User: The target is a type II toxin-antitoxin RelE/ParE family toxin from Negativicutes: MPSIRQRKKYTVNITPRAEADLERLTDWWLFEKQNPSIAEKIHNSFWDKAITLQDRAQLYRIPWDTHPELADLDYHLFTFNPKFHAVMLYRIDEVINTVHIQFVCDSRENNILSEMIEEAKKTKILKL

The starting binder is a nanobody: EVQLVESGGGLVQAGGSLRLSCVASGINFDLIFMAWYRQPPGNERDWVATILNTRTLAADSVKGRFTVSRDNAKNTLYLQMNSLEPEDTATYYCWDAQRKIWGQGTLVTVSS

Folding the sequences together gives this model.
């Protein structure tokens, strides 16, 4: 029987921006599409998948092939609901053993991803 | 174990008002993502209104007449129903979207 390796445990932090992003995405389904069932699925899958980052954050991919600018900024891109193209962008801070979920979007929204990349560059520059 | 219990249903004449309550019981409550549904006799369960954090949305059929609200100190979700019509007759259910649990329902009958 292969031994089960102990996984590194992280604190998961949801930034105010990521909370607002999630609300914007679920609001679109709730208000624009008037589909509370889909809004519920996106909301619930976000929280269900976010908790897995406590011990699985190192396993999800860094998007070198599709989003090299995010990869250069050390972001992981995690699709938490593939059916609705819902993704979260997070970084691992190994000094304080914390995962920061920084952004949430629909992966098809290229203008939103570009905005998020520019904001991420500002955050990295100011980080000490 | 989490339970939802609706109350406040009953018989009311058209044009009247009712306030439904949904009390959540169990350990470690917040009522972040909650909804009201209704099931008219012989029909499927229909969405009525949703509250997510501080924001609310009601179905077009009840917009302006029904208001959802929440009191986290009492672990209670409310549905204020005004200007009731016979078409509002249904069993009303509370739904906790995060925990995926339904209440048992409370019957509202609106007479002409």
């Amino acid at each position: 029987m292969p031994s089960i390796r102990q996984r590194k445990k992280y604190t998961v932090n949801i930034t105010p921006r990521a909370e607002a992003d999630l609300e914007r995405l679920t609001d679109w389904w709730l208000f624009e599409k008037q589909n509370p069932s889909i809004a519920e699925k996106i909301h619930n899958s976000f929280w269900d998948k976010a908790i897995t980052l406590q011990d699985r954050a190192q396993l999800y991919r860094i998007p070198w092939d599709t989003h090299p600018e995010l990869a250069d900024l050390d972001y992981h891109l995690f699709t938490f609901n593939p059916k609705f193209h819902a993704v979260m962008l997070y970084r691992i801070d190994e000094v304080i053993n914390t995962v920061h979920i920084q952004f949430v979007c629909d992966s098809r929204e290229n203008n939103i991803l570009s905005e998020m990349i520019e904001e991420a560059k500002k955050t990295k520059i100011l980080k000490l | 174990e989490v339970q939802l219990v609706e109350s406040g249903g009953g018989l009311v004449q058209a044009g009247g008002s009712l306030r439904l309550s949904c009390v959540a019981s169990g350990i470690n409550f917040d009522l972040i993502f909650m909804a009201w549904y209704r099931q008219p006799p012989g029909n499927e369960r229909d969405w009525v209104a949703t509250i997510l954090n501080t924001r609310t949305l009601a179905a077009d059929s009840v917009k302006g007449r029904f208001t959802v609200s929440r009191d986290n100190a009492k672990n209670t979700l409310y549905l204020q129903m005004n200007s009731l019509e016979p078409e509002d007759t249904a069993t009303y259910y509370c739904w906790d979207a995060q925990r995926k649990i339904w209440g048992q329902g409370t019957l509202v009958t609106v007479s002409s």

Where do they meet?

Model: On a mostly helical target surface, where hydrophobic L30 and F31 lie near acidic D27 and E40. All three binder CDRs reach it, and framework W47 rests on target P36. Numbering is sequential along each chain. Structures and outcomes alike are computed rather than measured, with each mutation judged by the predicted interface.

User: What does F33->W + R55->F + A97->Q do to the binder?

Model: F33 lies against target A39, E40 and H43, and R55 forms a salt bridge with D27. A97 touches E40 and hydrogen-bonds through the backbone to N44. The variant ranks worse, with no reliable pose. Phenylalanine cannot keep the salt bridge, but any of these mutations could be responsible.

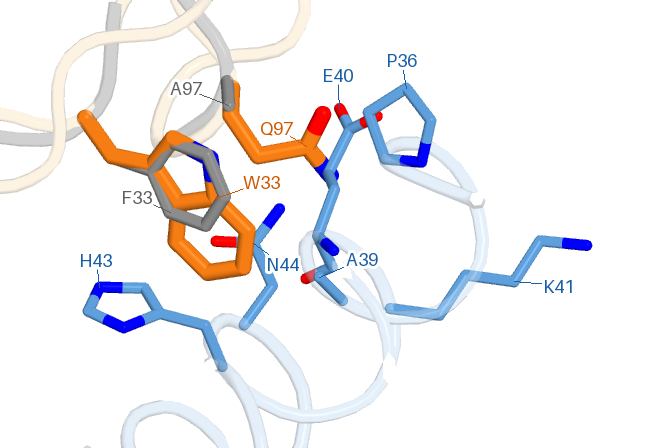
F33->W + A97->Q overlaid on the earlier pose near target A39, E40, H43 and N44, with old side chains gray, new ones orange and target residues blue. Only one of the repeated predictions is pictured each time, with dashes for its possible hydrogen bonds; a bond that most other predictions lack is treated as absent in the text.

User: And I32->S + F33->Y?

Model: In CDR1, I32 grazes target H43, beside F33's patch. The modelled interface deteriorates and the docking is uncertain. Both mutations add polarity, which may suit this spot poorly.

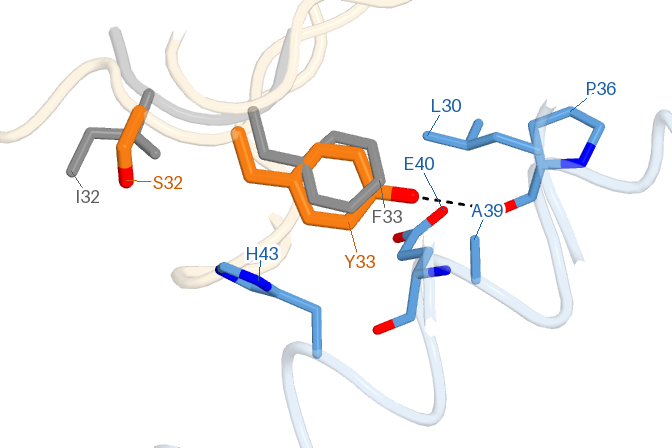
I32->S + F33->Y near target A39, E40 and H43.

User: What about L52->F + L57->W + Q98->Y?

Model: L52 brushes target T26 and H43, L57 sits on L30 and F31, and Q98 skims H43 and N44. This underperforms in silico and yields no dependable pose. The added rings may be too bulky together.

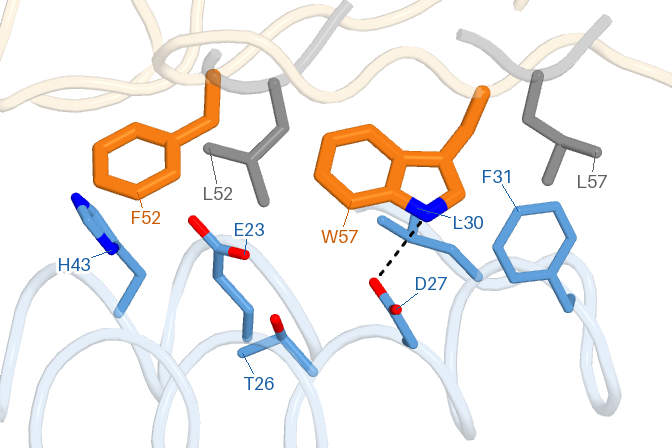
L52->F + L57->W near target T26, L30 and F31.

User: F33->L + T50->S?

Model: F33 covers the target's A39 patch, while T50 in CDR2 touches L30. The pair is predicted to be damaging, leaving the placement unresolved. Smaller side chains plausibly bury less surface.

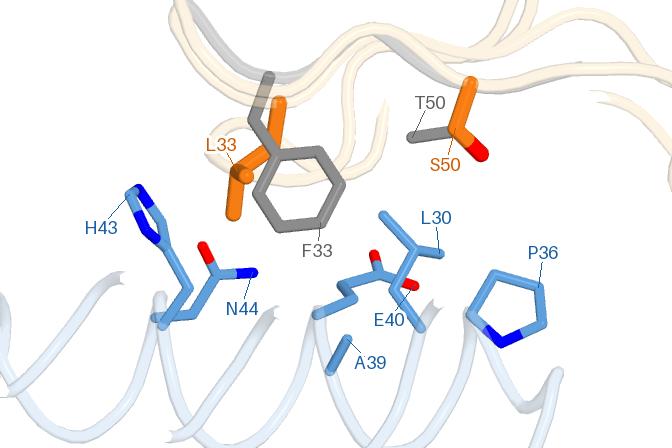
F33->L + T50->S overlaid on the earlier pose near target L30, A39 and H43.

User: How does L52->W + L57->I fare?

Model: These CDR2 leucines meet the target lightly at T26 and H43, and more fully at L30 and F31, respectively. The design ranks worse, without a trustworthy pose. Tryptophan may crowd position 52, though its effect isn't isolated.

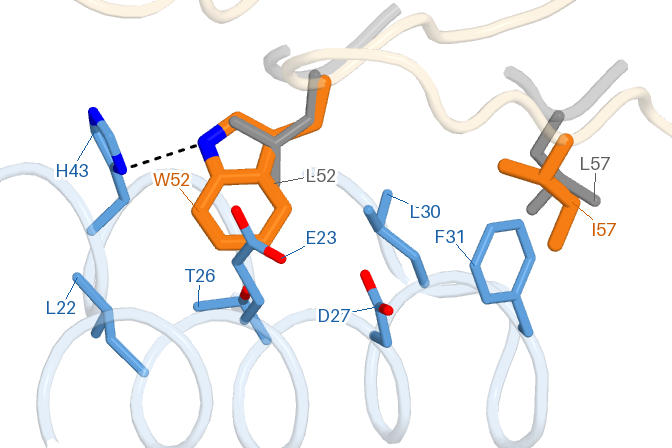
L52->W + L57->I near target T26, L30 and F31.

User: And F33->Y + L52->W + T56->P?

Model: F33 and L52 share target H43, while T56 has no stable partner. Here the modelled interface deteriorates, and no clear pose emerges. Larger rings or proline's backbone restriction could be the cause.

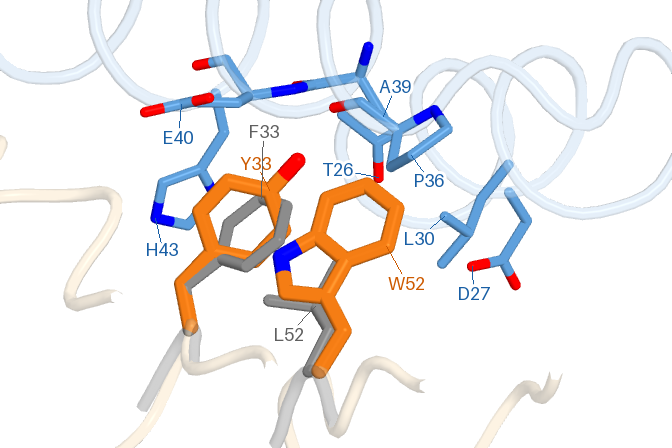
F33->Y + L52->W overlaid on the earlier pose near target T26, E40 and H43.

User: L57->V + A97->H + Q98->F?

Model: L57 leans on target L30 and F31, while CDR3's A97 and Q98 face E40, H43 and N44. The combination underperforms in silico. Its pose is too uncertain for contacts to explain why.

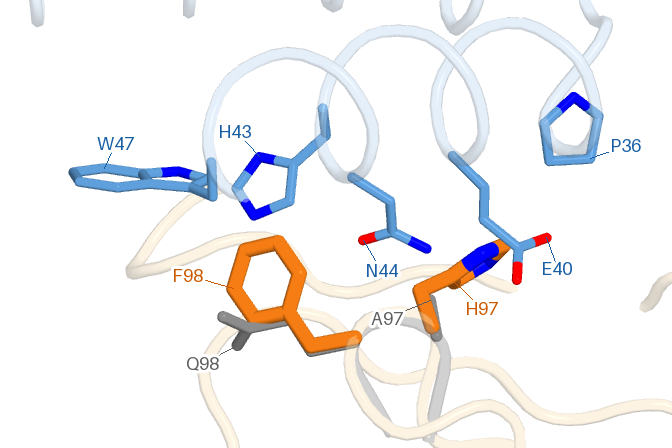
A97->H + Q98->F overlaid on the earlier pose near target E40, H43 and N44.

User: What about L52->F + T56->I?

Model: L52 only skims the target, and T56 makes no lasting contact. This ranks worse, again without a credible pose, so the starting design remains the baseline. Every variant with an aromatic at 52 has lost ground, though always alongside other mutations.

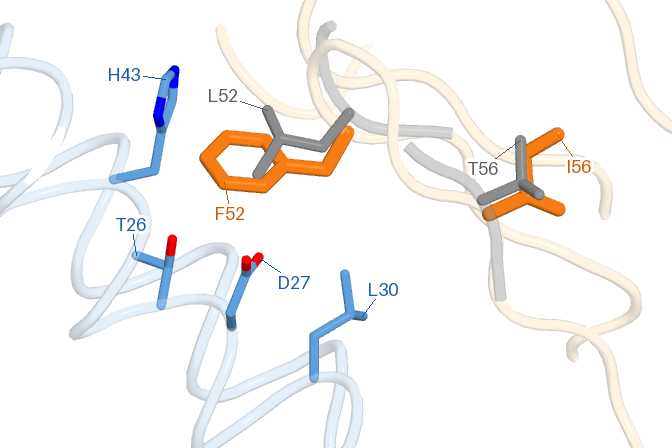
L52->F + T56->I near target T26, D27 and H43.

User: And L52->R + K100->R?

Model: L52 brushes target T26 and H43, and K100 in CDR3 grazes N44. The variant outperforms the start in silico and becomes the baseline. R52 forms a salt bridge with target D27, hydrogen-bonds to T26 and lies against E23 and F31. R100 rests on N44 and pairs with D48.

Elsewhere, binder N53 gains a hydrogen bond to E23, L57 reaches Q34 and Q98 settles on H43, while W95 loses its packing on E40. Long, positive side chains probably suit these acidic patches, though the credit can't be divided.

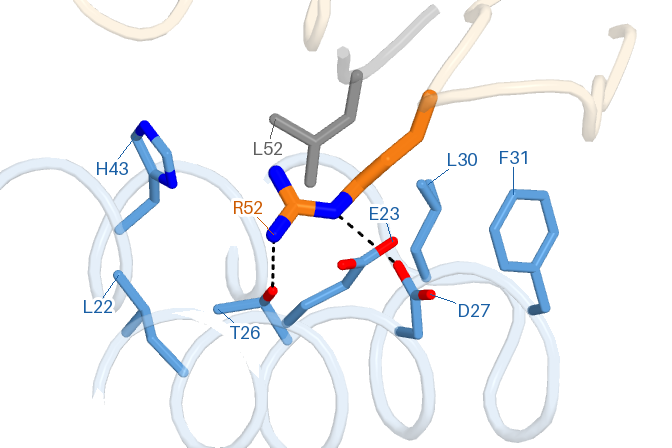
L52->R near target E23, T26, D27 and F31.

User: From there, L57->V + R100->K?

Model: L57 now spans target L30, F31 and Q34, and R100 engages N44 and D48. The modelled interface deteriorates. K100 keeps both partners, but V57 no longer reaches Q34, and binder Q98 loses its packing on H43. Valine may be too short.

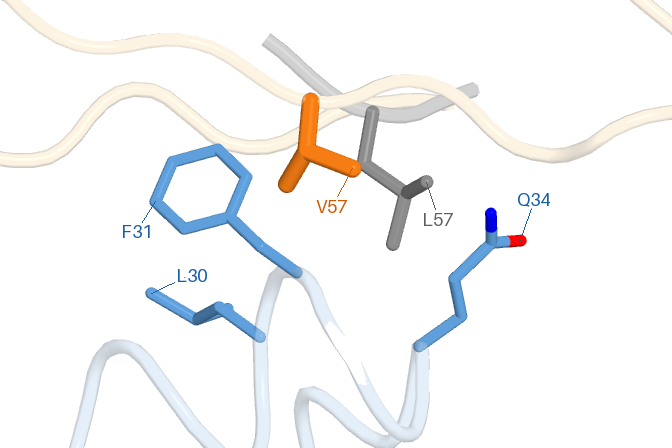
L57->V near target L30, F31 and Q34.

User: N28->T + A97->V + Q98->N?

Model: N28 has no regular target partner, A97 contacts E40 and N44, and Q98 rests on H43. The set is predicted to be advantageous and is carried forward. T28 still makes no consistent contact. V97 stays on E40 without the backbone bond to N44, and N98 hydrogen-bonds to H43. The shorter amide may be better placed for that bond.

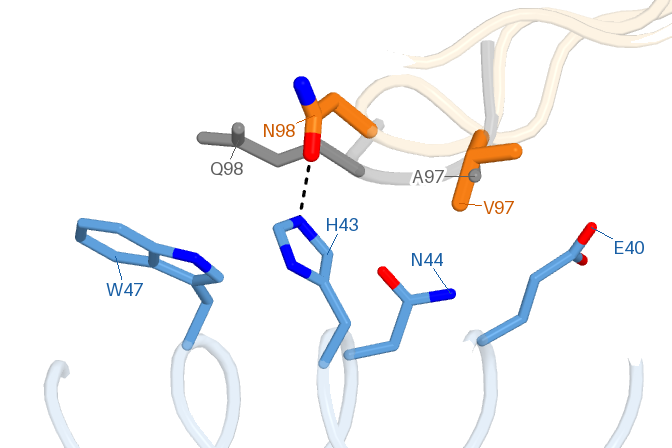
A97->V + Q98->N near target E40, H43 and N44.

User: What does F33->W + L57->I do on this baseline?

Model: F33 currently touches target L30 and H43, and L57 covers L30, F31 and Q34. The modelled interface improves, making this the baseline. W33 spans L30, A39, E40 and H43, while I57 keeps leucine's partners. Binder R100 adds a hydrogen bond to N44, and R55 gives up its D27 salt bridge but lies on F31.

The broader indole probably fills its site better. Both mutations appeared in earlier losing variants, so their value seems to depend on the surrounding sequence.

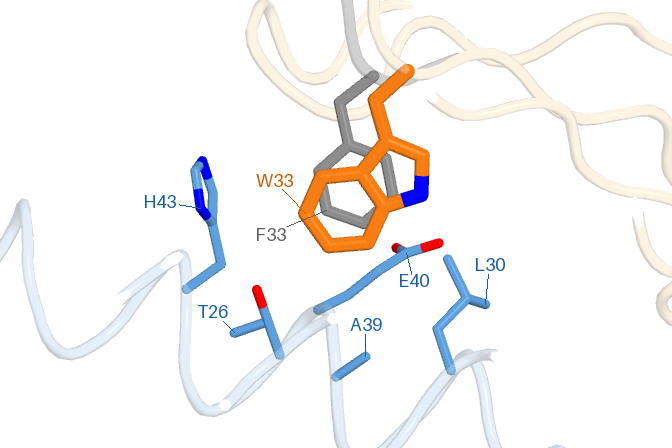
F33->W near target L30, A39, E40 and H43.

User: And R55->L + N98->D + R100->L?

Model: R55 touches target F31, N98 bonds to H43, and R100 holds N44 and D48. This ranks far worse. L55 and D98 keep their partners, but L100 loses the salt bridge and hydrogen bond, and binder R52 slips off F31. Removing positive charge while adding negative charge probably works against this acidic surface.

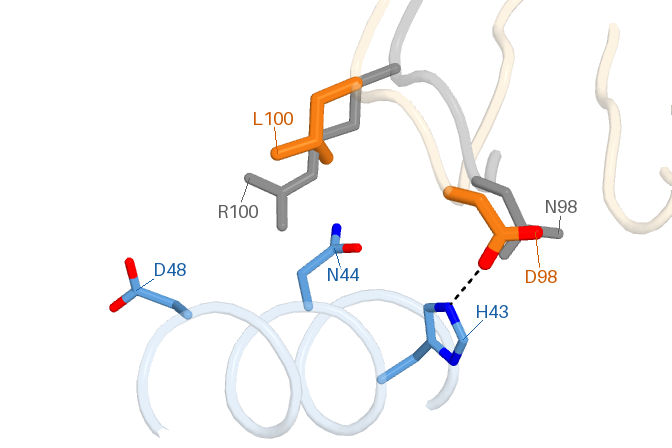
N98->D + R100->L near target H43, N44 and D48.

User: V97->Y + N98->D?

Model: V97 sits on target E40, and N98 bonds to H43. The pair is predicted to be tolerated, ranking about level, so the baseline stays. Both contacts persist. Binder W95 gains packing on E40 as W33 loses it, and R100 bonds to N44's backbone. Aspartate at 98 therefore seems unlikely to explain the previous step's drop alone.

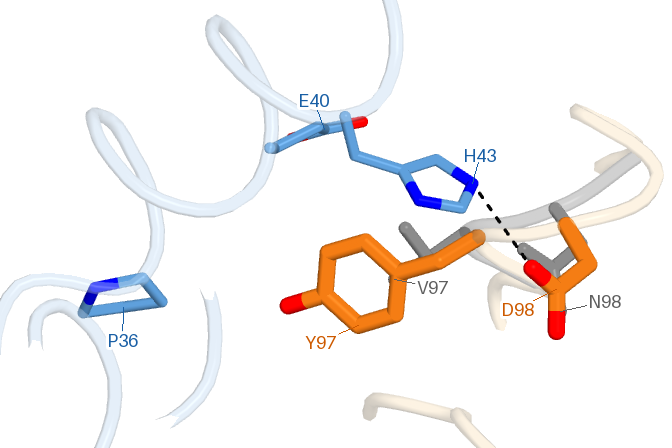
V97->Y + N98->D near target E40 and H43.

User: What about V97->E + N98->D + R100->K?

Model: These binder positions contact target E40, H43 and the N44/D48 pair, respectively. The variant underperforms in silico. E97 puts a negative charge beside E40, and binder W95 loses its hydrogen bond there. D98 only grazes H43, and K100 bonds to N44 but misses D48. Repulsion may be unsettling CDR3.

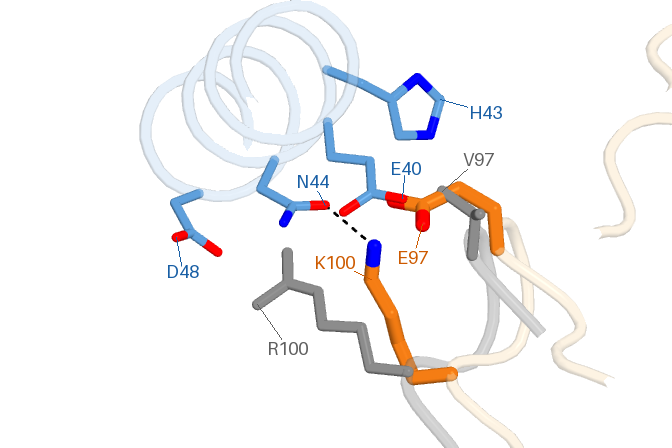
V97->E + R100->K near target E40, N44 and D48.

User: W33->K + R55->L + N98->Q?

Model: W33 stretches from target L30 to H43, R55 lies on F31, and N98 bonds to H43. The modelled interface deteriorates sharply, with no reliable pose. Lysine complements the target's acids but probably cannot replace a broad ring, and the other mutations may contribute.

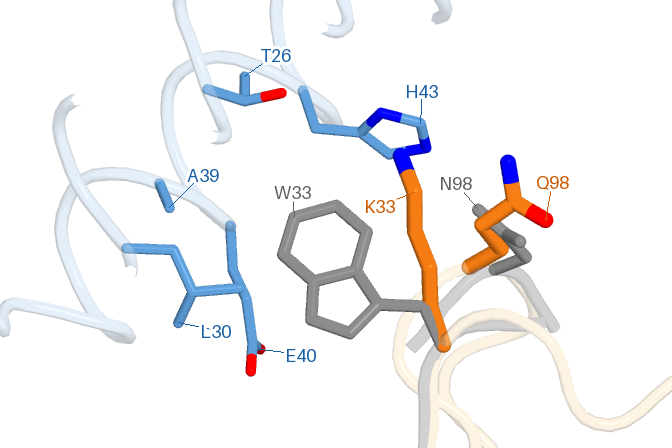
W33->K + N98->Q overlaid on the earlier pose near target L30, E40 and H43.

User: And R55->F + V97->Y + N98->Q?

Model: The existing residues meet target F31, E40 and H43, respectively. This is predicted to be very damaging, and the docking becomes uncertain. Y97 was tolerated alongside D98, so suspicion falls on losing R55 or lengthening residue 98.

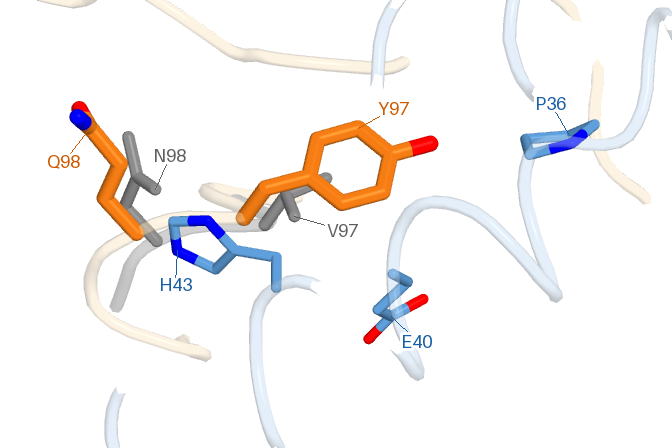
V97->Y + N98->Q near target E40 and H43.

User: N53->H + R55->P + I57->V?

Model: In CDR2, N53 bonds to target E23, R55 touches F31, and I57 spans L30, F31 and Q34. The design ranks far worse. H53 keeps the bond and packs against E23, but P55 hardly reaches F31 and V57 loses Q34. Binder R52 comes off L30 and F31, and R100 loses its hydrogen bond to N44. Proline and the shorter valine may loosen the loop's fit.

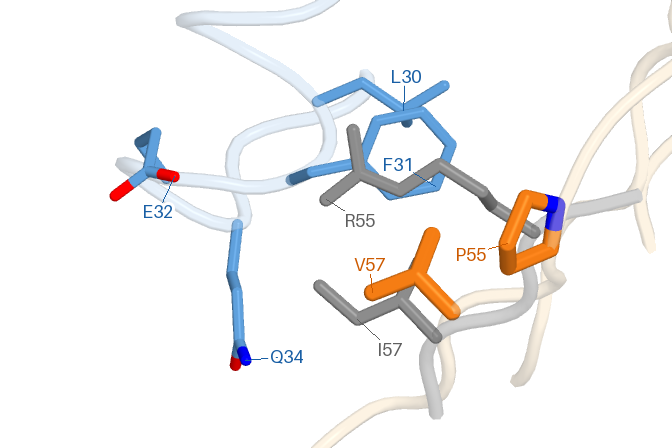
R55->P + I57->V near target L30, F31 and Q34.

User: And T56->M + I57->F?

Model: T56 brushes target F31, beside I57's patch. The variant underperforms by a wide margin in silico. M56 makes no stable contact, while F57 keeps isoleucine's partners and adds P36. The contacts don't explain so large a drop.

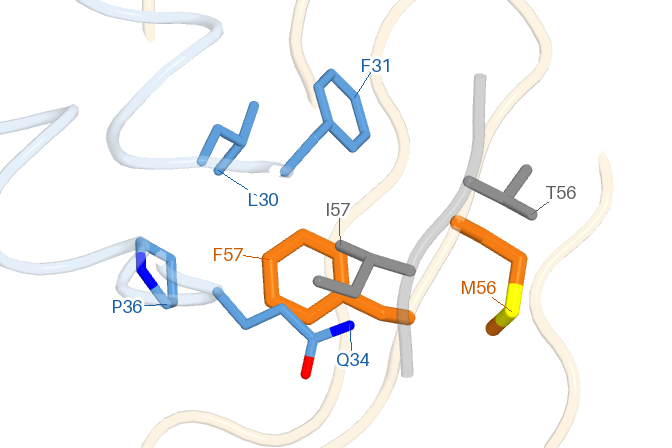
T56->M + I57->F near target L30, F31, Q34 and P36.

User: Which design comes out best overall?

Model: The one carrying N28->T + F33->W + L52->R + L57->I + A97->V + Q98->N + K100->R: EVQLVESGGGLVQAGGSLRLSCVASGITFDLIWMAWYRQPPGNERDWVATIRNTRTIAADSVKGRFTVSRDNAKNTLYLQMNSLEPEDTATYYCWDVNRRIWGQGTLVTVSS

It ranks far better than the start, with a moderately confident predicted interface. Whether it really binds is unknown.

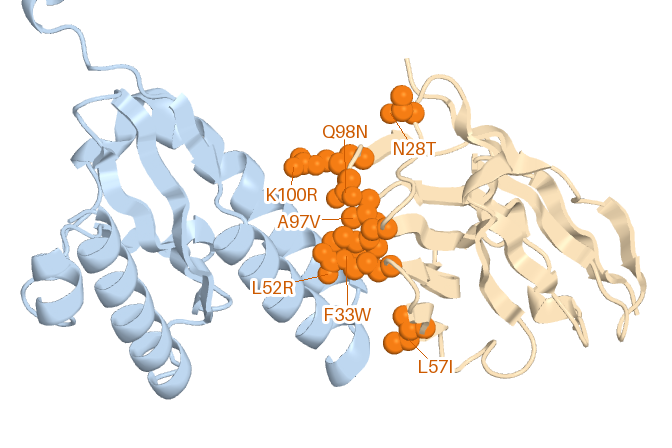
The final complex, with the target pale blue, the binder pale orange and side chains differing from the start as orange spheres.

User: What does this target want from a binder?

Model: The predictions favor a hydrophobic center flanked by positive charge. Binder W33 supplies a broad ring across target L30, A39, E40 and H43. A medium aliphatic residue at 57 covers L30, F31 and Q34, supported by binder T50 on L30 and W47 on P36. Arginines at 52 and 100 pair with target D27 and D48. Binder N53, W95 and N98 hydrogen-bond to E23, E40 and H43, and an uncharged residue at 97 rests on E40.

The predictions also favor keeping R55, since every variant replacing it ranks worse. They discourage aromatics at 52, valine or aromatics at 57, an acid at 97, and losing the ring at 33 or the positive charge at 100. Each of these preferences comes from combined mutations, so none is established alone.